# A nanobody against an Enterobacteriaceae glyoxalase-related protein

How does a binder grip a surface that offers so few side chains to hold? This site on a glyoxalase-related protein domain-containing protein from Enterobacteriaceae combines helical faces rich in alanine with a loop of exposed backbone, a few larger hydrophobic groups and some arginines. A nanobody has to cover nonpolar surface while finding partners for the polar groups it buries.

All structures and binding outcomes here are predictions, with no measured affinities behind them.

Target sequence: MCNTPTPFLMARIAALSLTEHQNDILQAVDGFVVEDALNIRQLKLHARHTRNRLADAGIAVKLNHALELVSGAHGFRDWQAALAGLRERDGV

Starting nanobody: QVQLQESGGGLVQAGGSLRLSCAASGRTSNIYLMGWFRQAPGKEREFVAAVEVSDGSTYNADSVKGRFTISRDNAKNTVSLQMNSLKPEDTAVYYCAALRESESSYRSDLYWGQGTQVTVSS

Co-folded model of the target and the binder:
């Protein structure tokens, strides 16, 4: 469904040395639904969901790596960029 | 805002070599990743290789590991893909890609080149 932003996610997968698990990671990331606008809480939930899906497939990743992966999937360079961008978007 | 210009594609016999180049112009200051993707007829566009602008770290798809080498060159806005030991399966349109981070939203923008055909004959 969501083919955007495959290059972002690929960059994170490669940087974390996870290229041998690429297809499992793409499936795990794609299995989470953001219902309205993305926010920091939903991004953290997406990361935990992704980590749990990978663990079910026998692939252990740290939570901070899952945060990097989902940040890439949502079009951010890394987790820190996602925090900055979502705070600025939400910052009233 | 960012324009990507590929060059170097063509026809080559199996076992041969080609070198692709991609030059970025326009708003290039926040480009953080450049790379190559390819699309064969009837297939999805697939990742080939990428290089980090900041430290030069490179990444390759498993299908091209040991055969293709990505490098960044002159002015840090040009990348090259050295393609050795080419196989008919490498036949595809090769696309340069760049990721630029927005200063205001921190989201990344993805830019594609027009593509260059690589054809590897038996």
């Amino acid at each position: 469904m969501c083919n955007t932003p495959t290059p972002f996610l690929m960059a994170r997968i490669a940087a974390l040395s996870l290229t041998e698990h690429q297809n499992d990671i793409l499936q795990a990331v794609d299995g989470f639904v953001v219902e309205d606008a993305l926010n920091i809480r939903q991004l953290k939930l997406h990361a935990r969901h992704t980590r749990n899906r990978l663990a079910d497939a026998g692939i252990a990743v740290k939570l901070n790596h899952a945060l990097e992966l989902v940040s890439g999937a949502h079009g951010f360079r890394d987790w820190q960029a996602a925090l900055a961008g979502l705070r600025e978007r939400d910052g009233v | 805002q960012v324009q990507l210009q590929e060059s170097g594609g063509g026809l080559v016999q199996a076992g041969g070599s080609l070198r692709l180049s991609c030059a970025a112009s326009g708003r290039t200051s926040n480009i953080y990743l450049m790379g190559w993707f390819r699309q064969a007829p009837g297939k999805e566009r697939e990742f080939v290789a990428a290089v980090e602008v900041s430290d030069g770290s490179t990444y390759n798809a498993d299908s091209v590991k040991g055969r293709f080498t990505i490098s960044r060159d002159n002015a840090k806005n040009t990348v090259s893909l050295q393609m050795n030991s080419l196989k008919p399966e490498d036949t595809a349109v090769y696309y340069c890609a760049a990721l630029r981070e927005s200063e205001s939203s921190y989201r990344s923008d993805l830019y594609w080149g027009q593509g260059t055909q690589v054809t590897v004959s038996s």

Numbering is sequential along each chain, with no antibody scheme applied. Every change is in the nanobody, and each step is compared with the current lead, initially the starting design.

## Step 1: Y59S

Tyr59 in CDR2 lies across the target's Ala14 and Ala15. With serine in its place, computed binding goes down. Ser59 reaches only Ala14, so the likely cost is reduced coverage of this helix. The change is dropped.

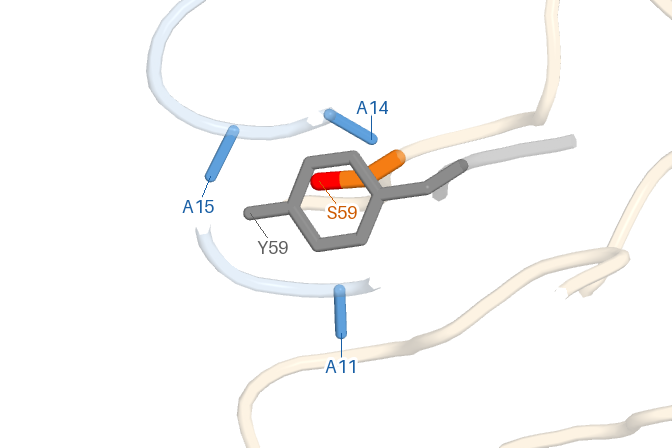
Y59S beside target Ala11, Ala14 and Ala15, with the old side chain gray, the new one orange and target residues blue. Throughout, dashed lines are the polar contacts of just the one model drawn; the description keeps to bonds found in a majority of the models.

## Step 2: R107Y+S108T+D109N

In CDR3, Arg107 hydrogen-bonds to the backbone of target His74 and rests on Phe76. Ser108 contacts target Phe8 and forms a backbone-to-backbone hydrogen bond with Gly75, while Asp109 only grazes Phe8. Computed binding goes down sharply, and no reliable pose emerges. Losing arginine's hydrogen bond or crowding the target loop with a branched threonine could be responsible. The starting design remains the lead.

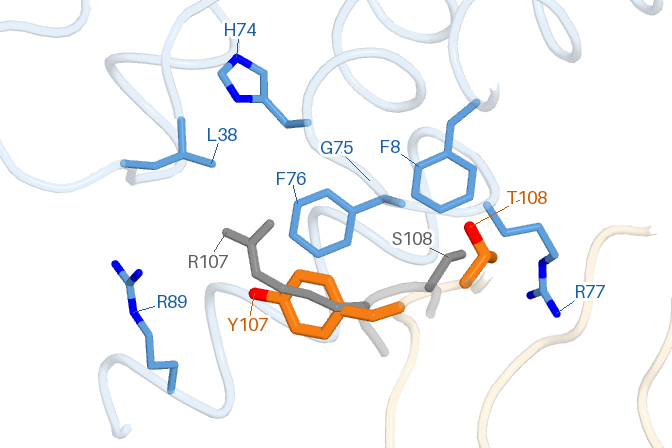
R107Y and S108T near target Phe8, His74, Gly75 and Phe76.

## Step 3: S102N+D109E+L110D

Of these CDR3 residues, Ser102 has no lasting target contact, Asp109 brushes target Phe8 and Leu110 sits against target Pro7. Computed binding goes up, making this the current lead.

Asn102 and Glu109 stay peripheral, but Asp110 touches both Pro7 and Phe8. Elsewhere, Phe47 gains contact with target Ala14, Asp62 hydrogen-bonds to target Thr19 and Ser108 bonds to the backbone of target Arg77. The nanobody's Glu101 loses its salt bridge to that arginine. The gain may reflect better seating overall, and no single change can claim it.

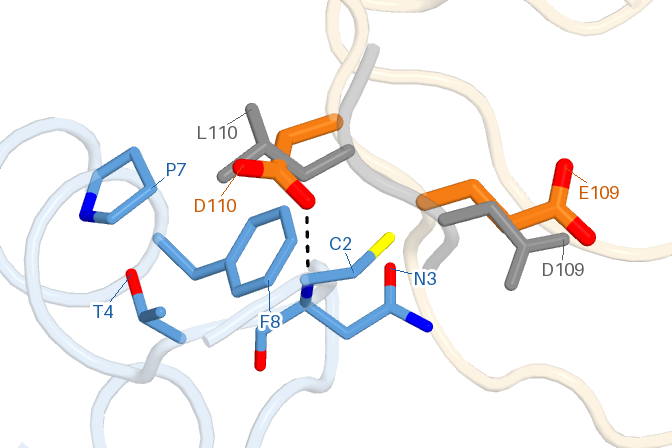
L110D and D109E near target Asn3, Pro7 and Phe8.

## Step 4: Y32H

Tyr32 in CDR1 leans on target Arg77. Histidine here makes computed binding go down. His32 keeps the contact, but Ser108 loses its bond to the Arg77 backbone and Asp110 leaves target Phe8. The smaller ring may support the arginine less well, unsettling nearby contacts. Tyrosine stays.

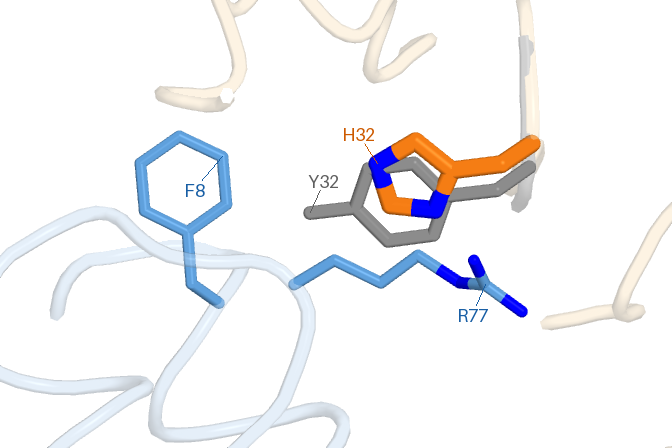
Y32H with target Phe8 and Arg77.

## Step 5: Y32M+E52W+Y106L

Tyr32 contacts target Arg77, Glu52 in CDR2 forms a salt bridge with target Arg12, and Tyr106 in CDR3 covers target Ala84 and Gly85. The result is a large drop in computed binding, with no dependable placement of the nanobody. Two aromatic contacts and a charge pair are altered at once, so the cause is unresolved. None of the changes is kept.

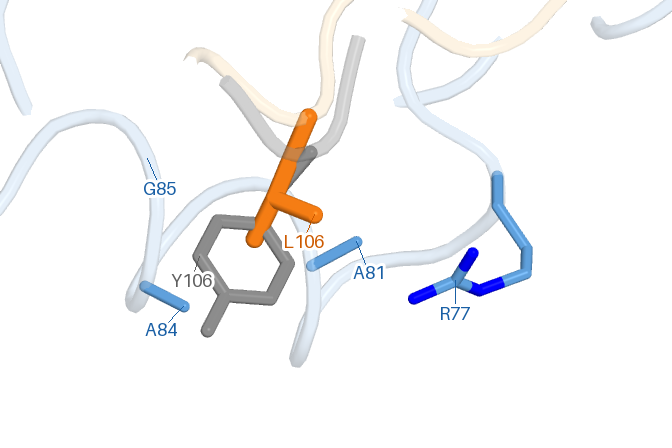
Y106L beside target Ala81, Ala84 and Gly85.

## Step 6: D110G

Asp110 sits against target Pro7 and Phe8. When its side chain is removed, computed binding goes down. Gly110 merely skims target Cys2, and Leu99 in CDR3 also loses Pro7, although the salt bridge from Glu101 to target Arg77 returns. A side chain at 110 apparently helps fill this corner, and aspartate is retained.

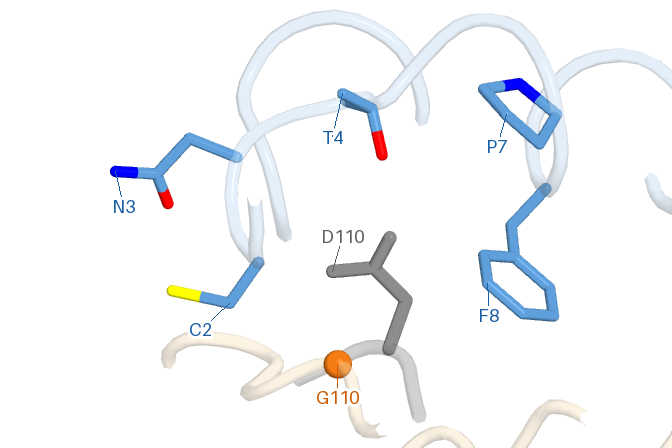
D110G near target Cys2, Pro7 and Phe8.

## Step 7: E109H

Glu109 makes only glancing contact with target Phe8. Computed binding is essentially unchanged with histidine. His109 is just as marginal, which probably explains why the negative charge is dispensable. Glu101 again pairs with target Arg77, to no evident benefit. The current lead stands.

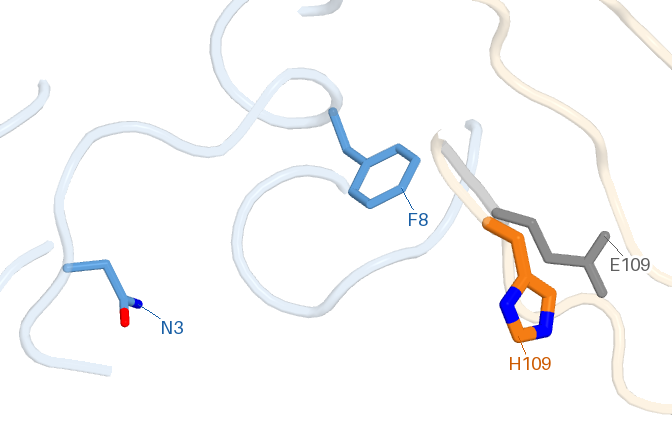
E109H with target Asn3 and Phe8.

## Step 8: S108H

Ser108 touches target Phe8 and hydrogen-bonds to the backbone at Gly75 and Arg77. Computed binding goes down steeply, and the change is rejected.

His108 keeps the backbone bond to target Gly75 and adds further contact with it, but loses Phe8 and Arg77. The nanobody shifts, bringing Leu33 onto target Phe8 and taking Asp110 off both Pro7 and Phe8. The ring seems too large for a position where the two backbones meet.

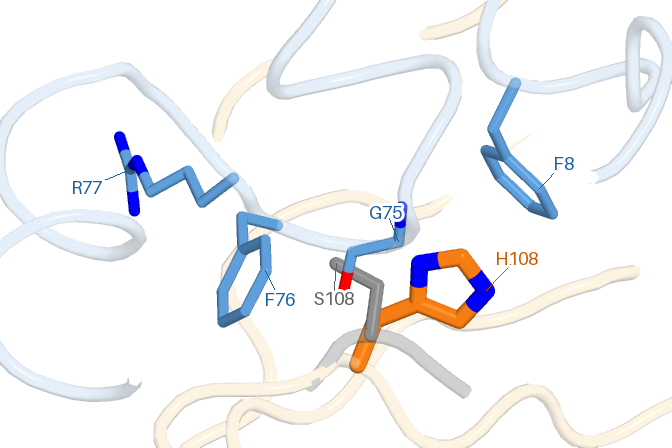
S108H among target Phe8, Gly75, Phe76 and Arg77.

## Step 9: Y59E+S105L+E109G

Tyr59 covers target Ala14 and Ala15. In CDR3, Ser105 lightly brushes target Phe76 and Gly85, and Glu109 grazes Phe8. Computed binding falls a long way, leaving the pose uncertain. A carboxylate against alanines is a plausible liability, though glycine could also loosen CDR3. The set is discarded.

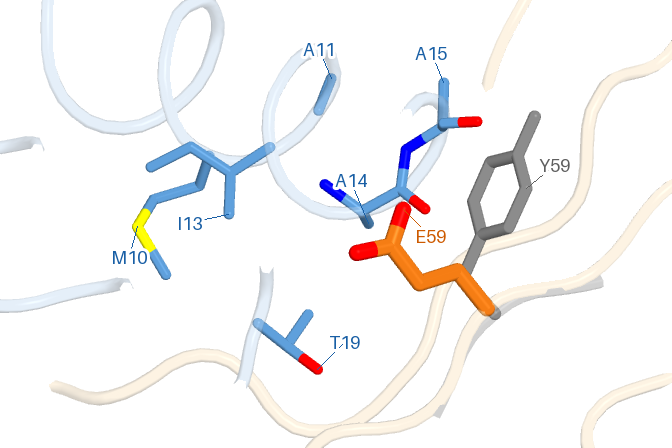
Y59E near target Ala14, Ala15 and Thr19, with the variant overlaid on the earlier design's pose.

## Step 10: Y59S

Tyr59 still spans target Ala14 and Ala15, but the lead now carries the changes from step 3. This time computed binding goes up, and the variant becomes the current lead.

Ser59 touches target Ala14 and hydrogen-bonds to its backbone, a bond absent in step 1. Leu33 in CDR1 also regains target Ala11. A slightly different seating probably brings the short hydroxyl within reach, showing how the value of a change can depend on the rest of the sequence.

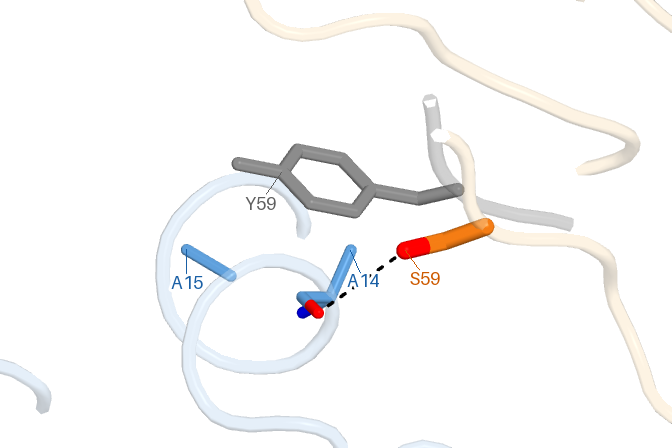
Y59S beside target Ala14 and Ala15.

## Step 11: S59Y+Y106G+E109Y

Ser59 bonds to the backbone of target Ala14, Tyr106 lies over target Ala84 and Gly85, and Glu109 is at the fringe of Phe8. Computed binding goes down heavily, and the model settles on no convincing pose. Since earlier leads accommodate Tyr59, suspicion falls on stripping the ring from 106, although a bulky Tyr109 may contribute. The lead is unchanged.

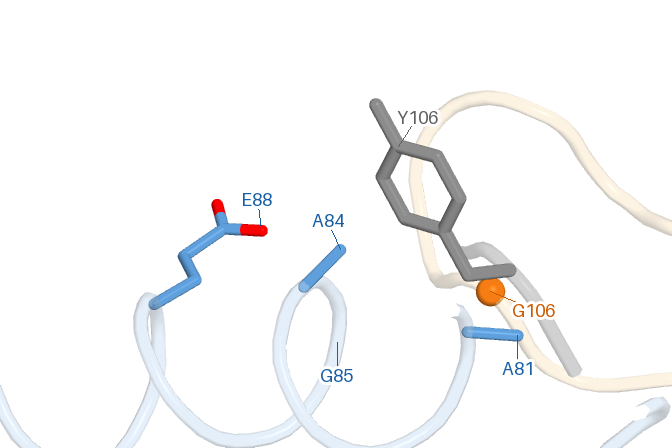
Y106G with target Ala81, Ala84, Gly85 and Glu88.

## Step 12: Y32S+L33Q+Y106I

Tyr32 meets target Arg77, Leu33 meets target Ala11, and Tyr106 covers target Ala84 and Gly85. These changes send computed binding far down, with no trustworthy pose. CDR1 loses nonpolar surface, and branched isoleucine may be a poor substitute for a flat ring against a helix. The effects cannot be separated, and all three changes are dropped.

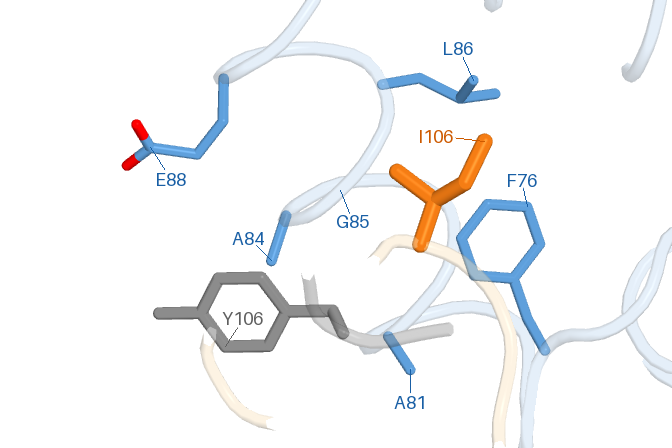
Y106I near target Ala81, Ala84 and Gly85, with the variant superimposed on the earlier design's pose.

## Step 13: S59Y+S105N+S108G

Ser59 bonds to the backbone of target Ala14, and Ser105 skims target Phe76 and Gly85. Ser108 contacts target Phe8 and the backbone at Gly75 and Arg77. Up goes computed binding, and all three changes enter the current lead.

Tyr59 again covers target Ala14 and Ala15, Asn105 remains marginal, and Leu33 loses target Ala11. Gly108 keeps only the backbone bond to target Gly75. Glycine may let CDR3 settle more comfortably against the loop, but the contacts do not clearly explain the gain.

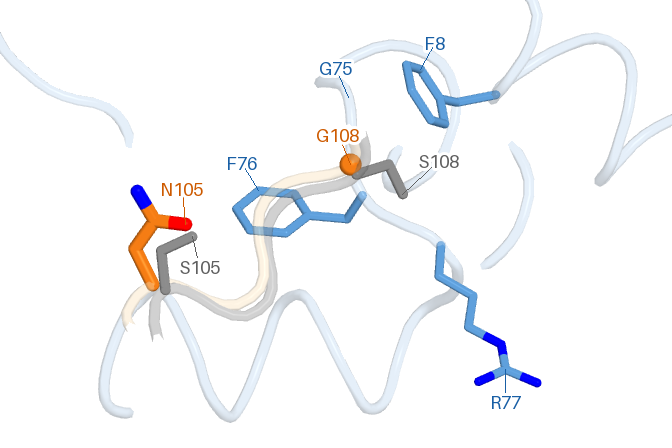
S108G and S105N near target Phe8, Gly75, Phe76 and Arg77.

## Step 14: Y106G+G108N+D110L

Tyr106 now covers target Ala81, Ala84 and Gly85. Gly108 pairs with the backbone of target Gly75, and Asp110 touches target Pro7 and Phe8. A large fall in computed binding follows, and the nanobody has no well-defined position. The starting design accommodates Leu110, so the missing ring and added bulk at 108 are likelier causes. Nothing is carried forward.

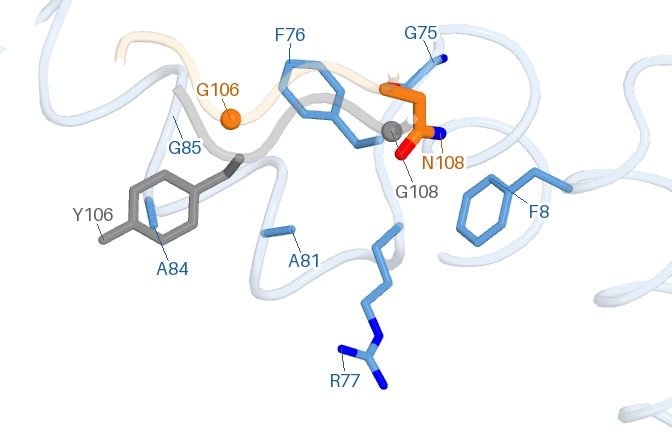
G108N and Y106G with target Gly75, Ala81, Ala84 and Gly85.

## Step 15: Y106S+R107F+G108Q

These consecutive residues hold the target's Ala81, Ala84 and Gly85 (Tyr106), His74 and Phe76 (Arg107), and Gly75 (Gly108). Computed binding goes down by a wide margin, without a credible pose. Serine offers little cover, phenylalanine cannot donate arginine's hydrogen bond, and glutamine may crowd the loop. Any could matter, and the current lead holds.

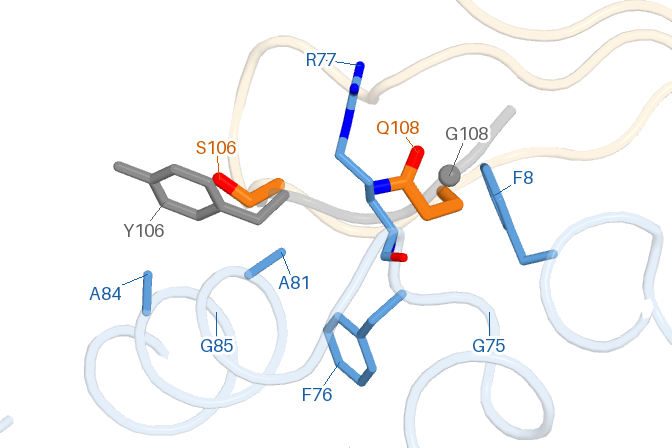
G108Q and Y106S near target Gly75, Phe76, Ala84 and Gly85.

## Step 16: E52Q+R107F+D110Q

Glu52 pairs with target Arg12, Arg107 engages target His74 and Phe76, and Asp110 contacts target Pro7 and Phe8. Computed binding goes down markedly, so the set is rejected.

Gln52 only grazes target Ala15, Phe107 keeps Phe76 without the His74 bond, and Gln110 keeps only Phe8. The pose moves: Tyr32, Leu33 and Glu101 gain contacts, while Phe37, Phe47 and Tyr59 lose target Met10, Ala14 and Ala15, respectively. The two lost polar links may have helped fix the nanobody's orientation.

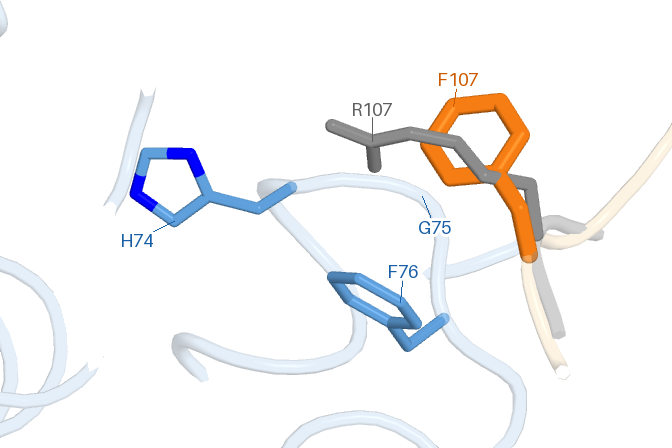
R107F beside target His74, Gly75 and Phe76.

## Step 17: Y32F+R107Y+G108R

Tyr32 rests on target Arg77, Arg107 engages target His74 and Phe76, and Gly108 bonds to the backbone of target Gly75. Computed binding drops substantially, and the lead stays as it is.

New contacts are plentiful. Phe32 adds target Phe8, Tyr107 hydrogen-bonds to target Arg89, and Arg108 reaches target Thr6 and Phe8 while keeping its backbone bond. Glu101 regains its salt bridge too. However, the bond to target His74 disappears and Asp110 leaves Pro7 and Phe8, suggesting that the additions displace more useful interactions.

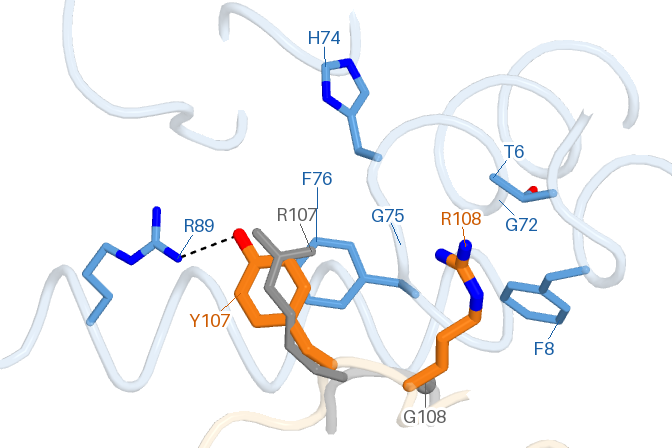
G108R and R107Y with target Phe8, His74, Gly75, Phe76 and Arg89.

## The resulting design

The best design comes from step 13 and differs from the start by S102N+S105N+S108G+D109E+L110D. Its computed binding is far higher, and its interface is predicted with confidence.

Final nanobody: QVQLQESGGGLVQAGGSLRLSCAASGRTSNIYLMGWFRQAPGKEREFVAAVEVSDGSTYNADSVKGRFTISRDNAKNTVSLQMNSLKPEDTAVYYCAALRENESNYRGEDYWGQGTQVTVSS

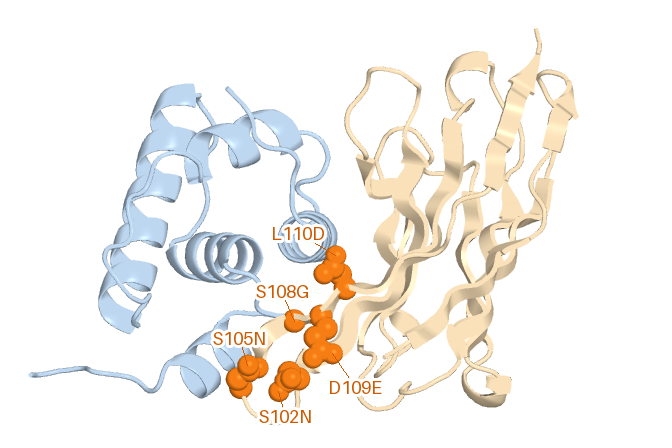
The whole final complex, with the target pale blue, the nanobody pale orange and side chains that differ from the start as orange spheres.

## What this target wants

The predictions favor broad nonpolar cover of the target's Pro7, Phe8, Met10 and Ala14, supplied by Leu99 and the framework residues Phe37, Phe47 and Trp112, none of which is varied here. Position 110 adds to this cover, with aspartate preferred to glycine. Position 59 accepts tyrosine across the alanines, or serine when it can bond to the target backbone.

Against the target loop, the models favor glycine or serine at 108, leaving room for the backbone bond to Gly75, and tyrosine at 32 against Arg77. They also support keeping the flat ring of Tyr106 over target Ala81, Ala84 and Gly85, Arg107 as a donor to the backbone of target His74, and Glu52 opposite target Arg12. Evidence for these three comes only from combined changes.

The things to avoid are bulk at 108, loss of the ring at 106 and an aromatic in place of Arg107. Position 109 looks more forgiving. Extra contacts, even a salt bridge from Glu101 to target Arg77, do not by themselves promise better predicted binding.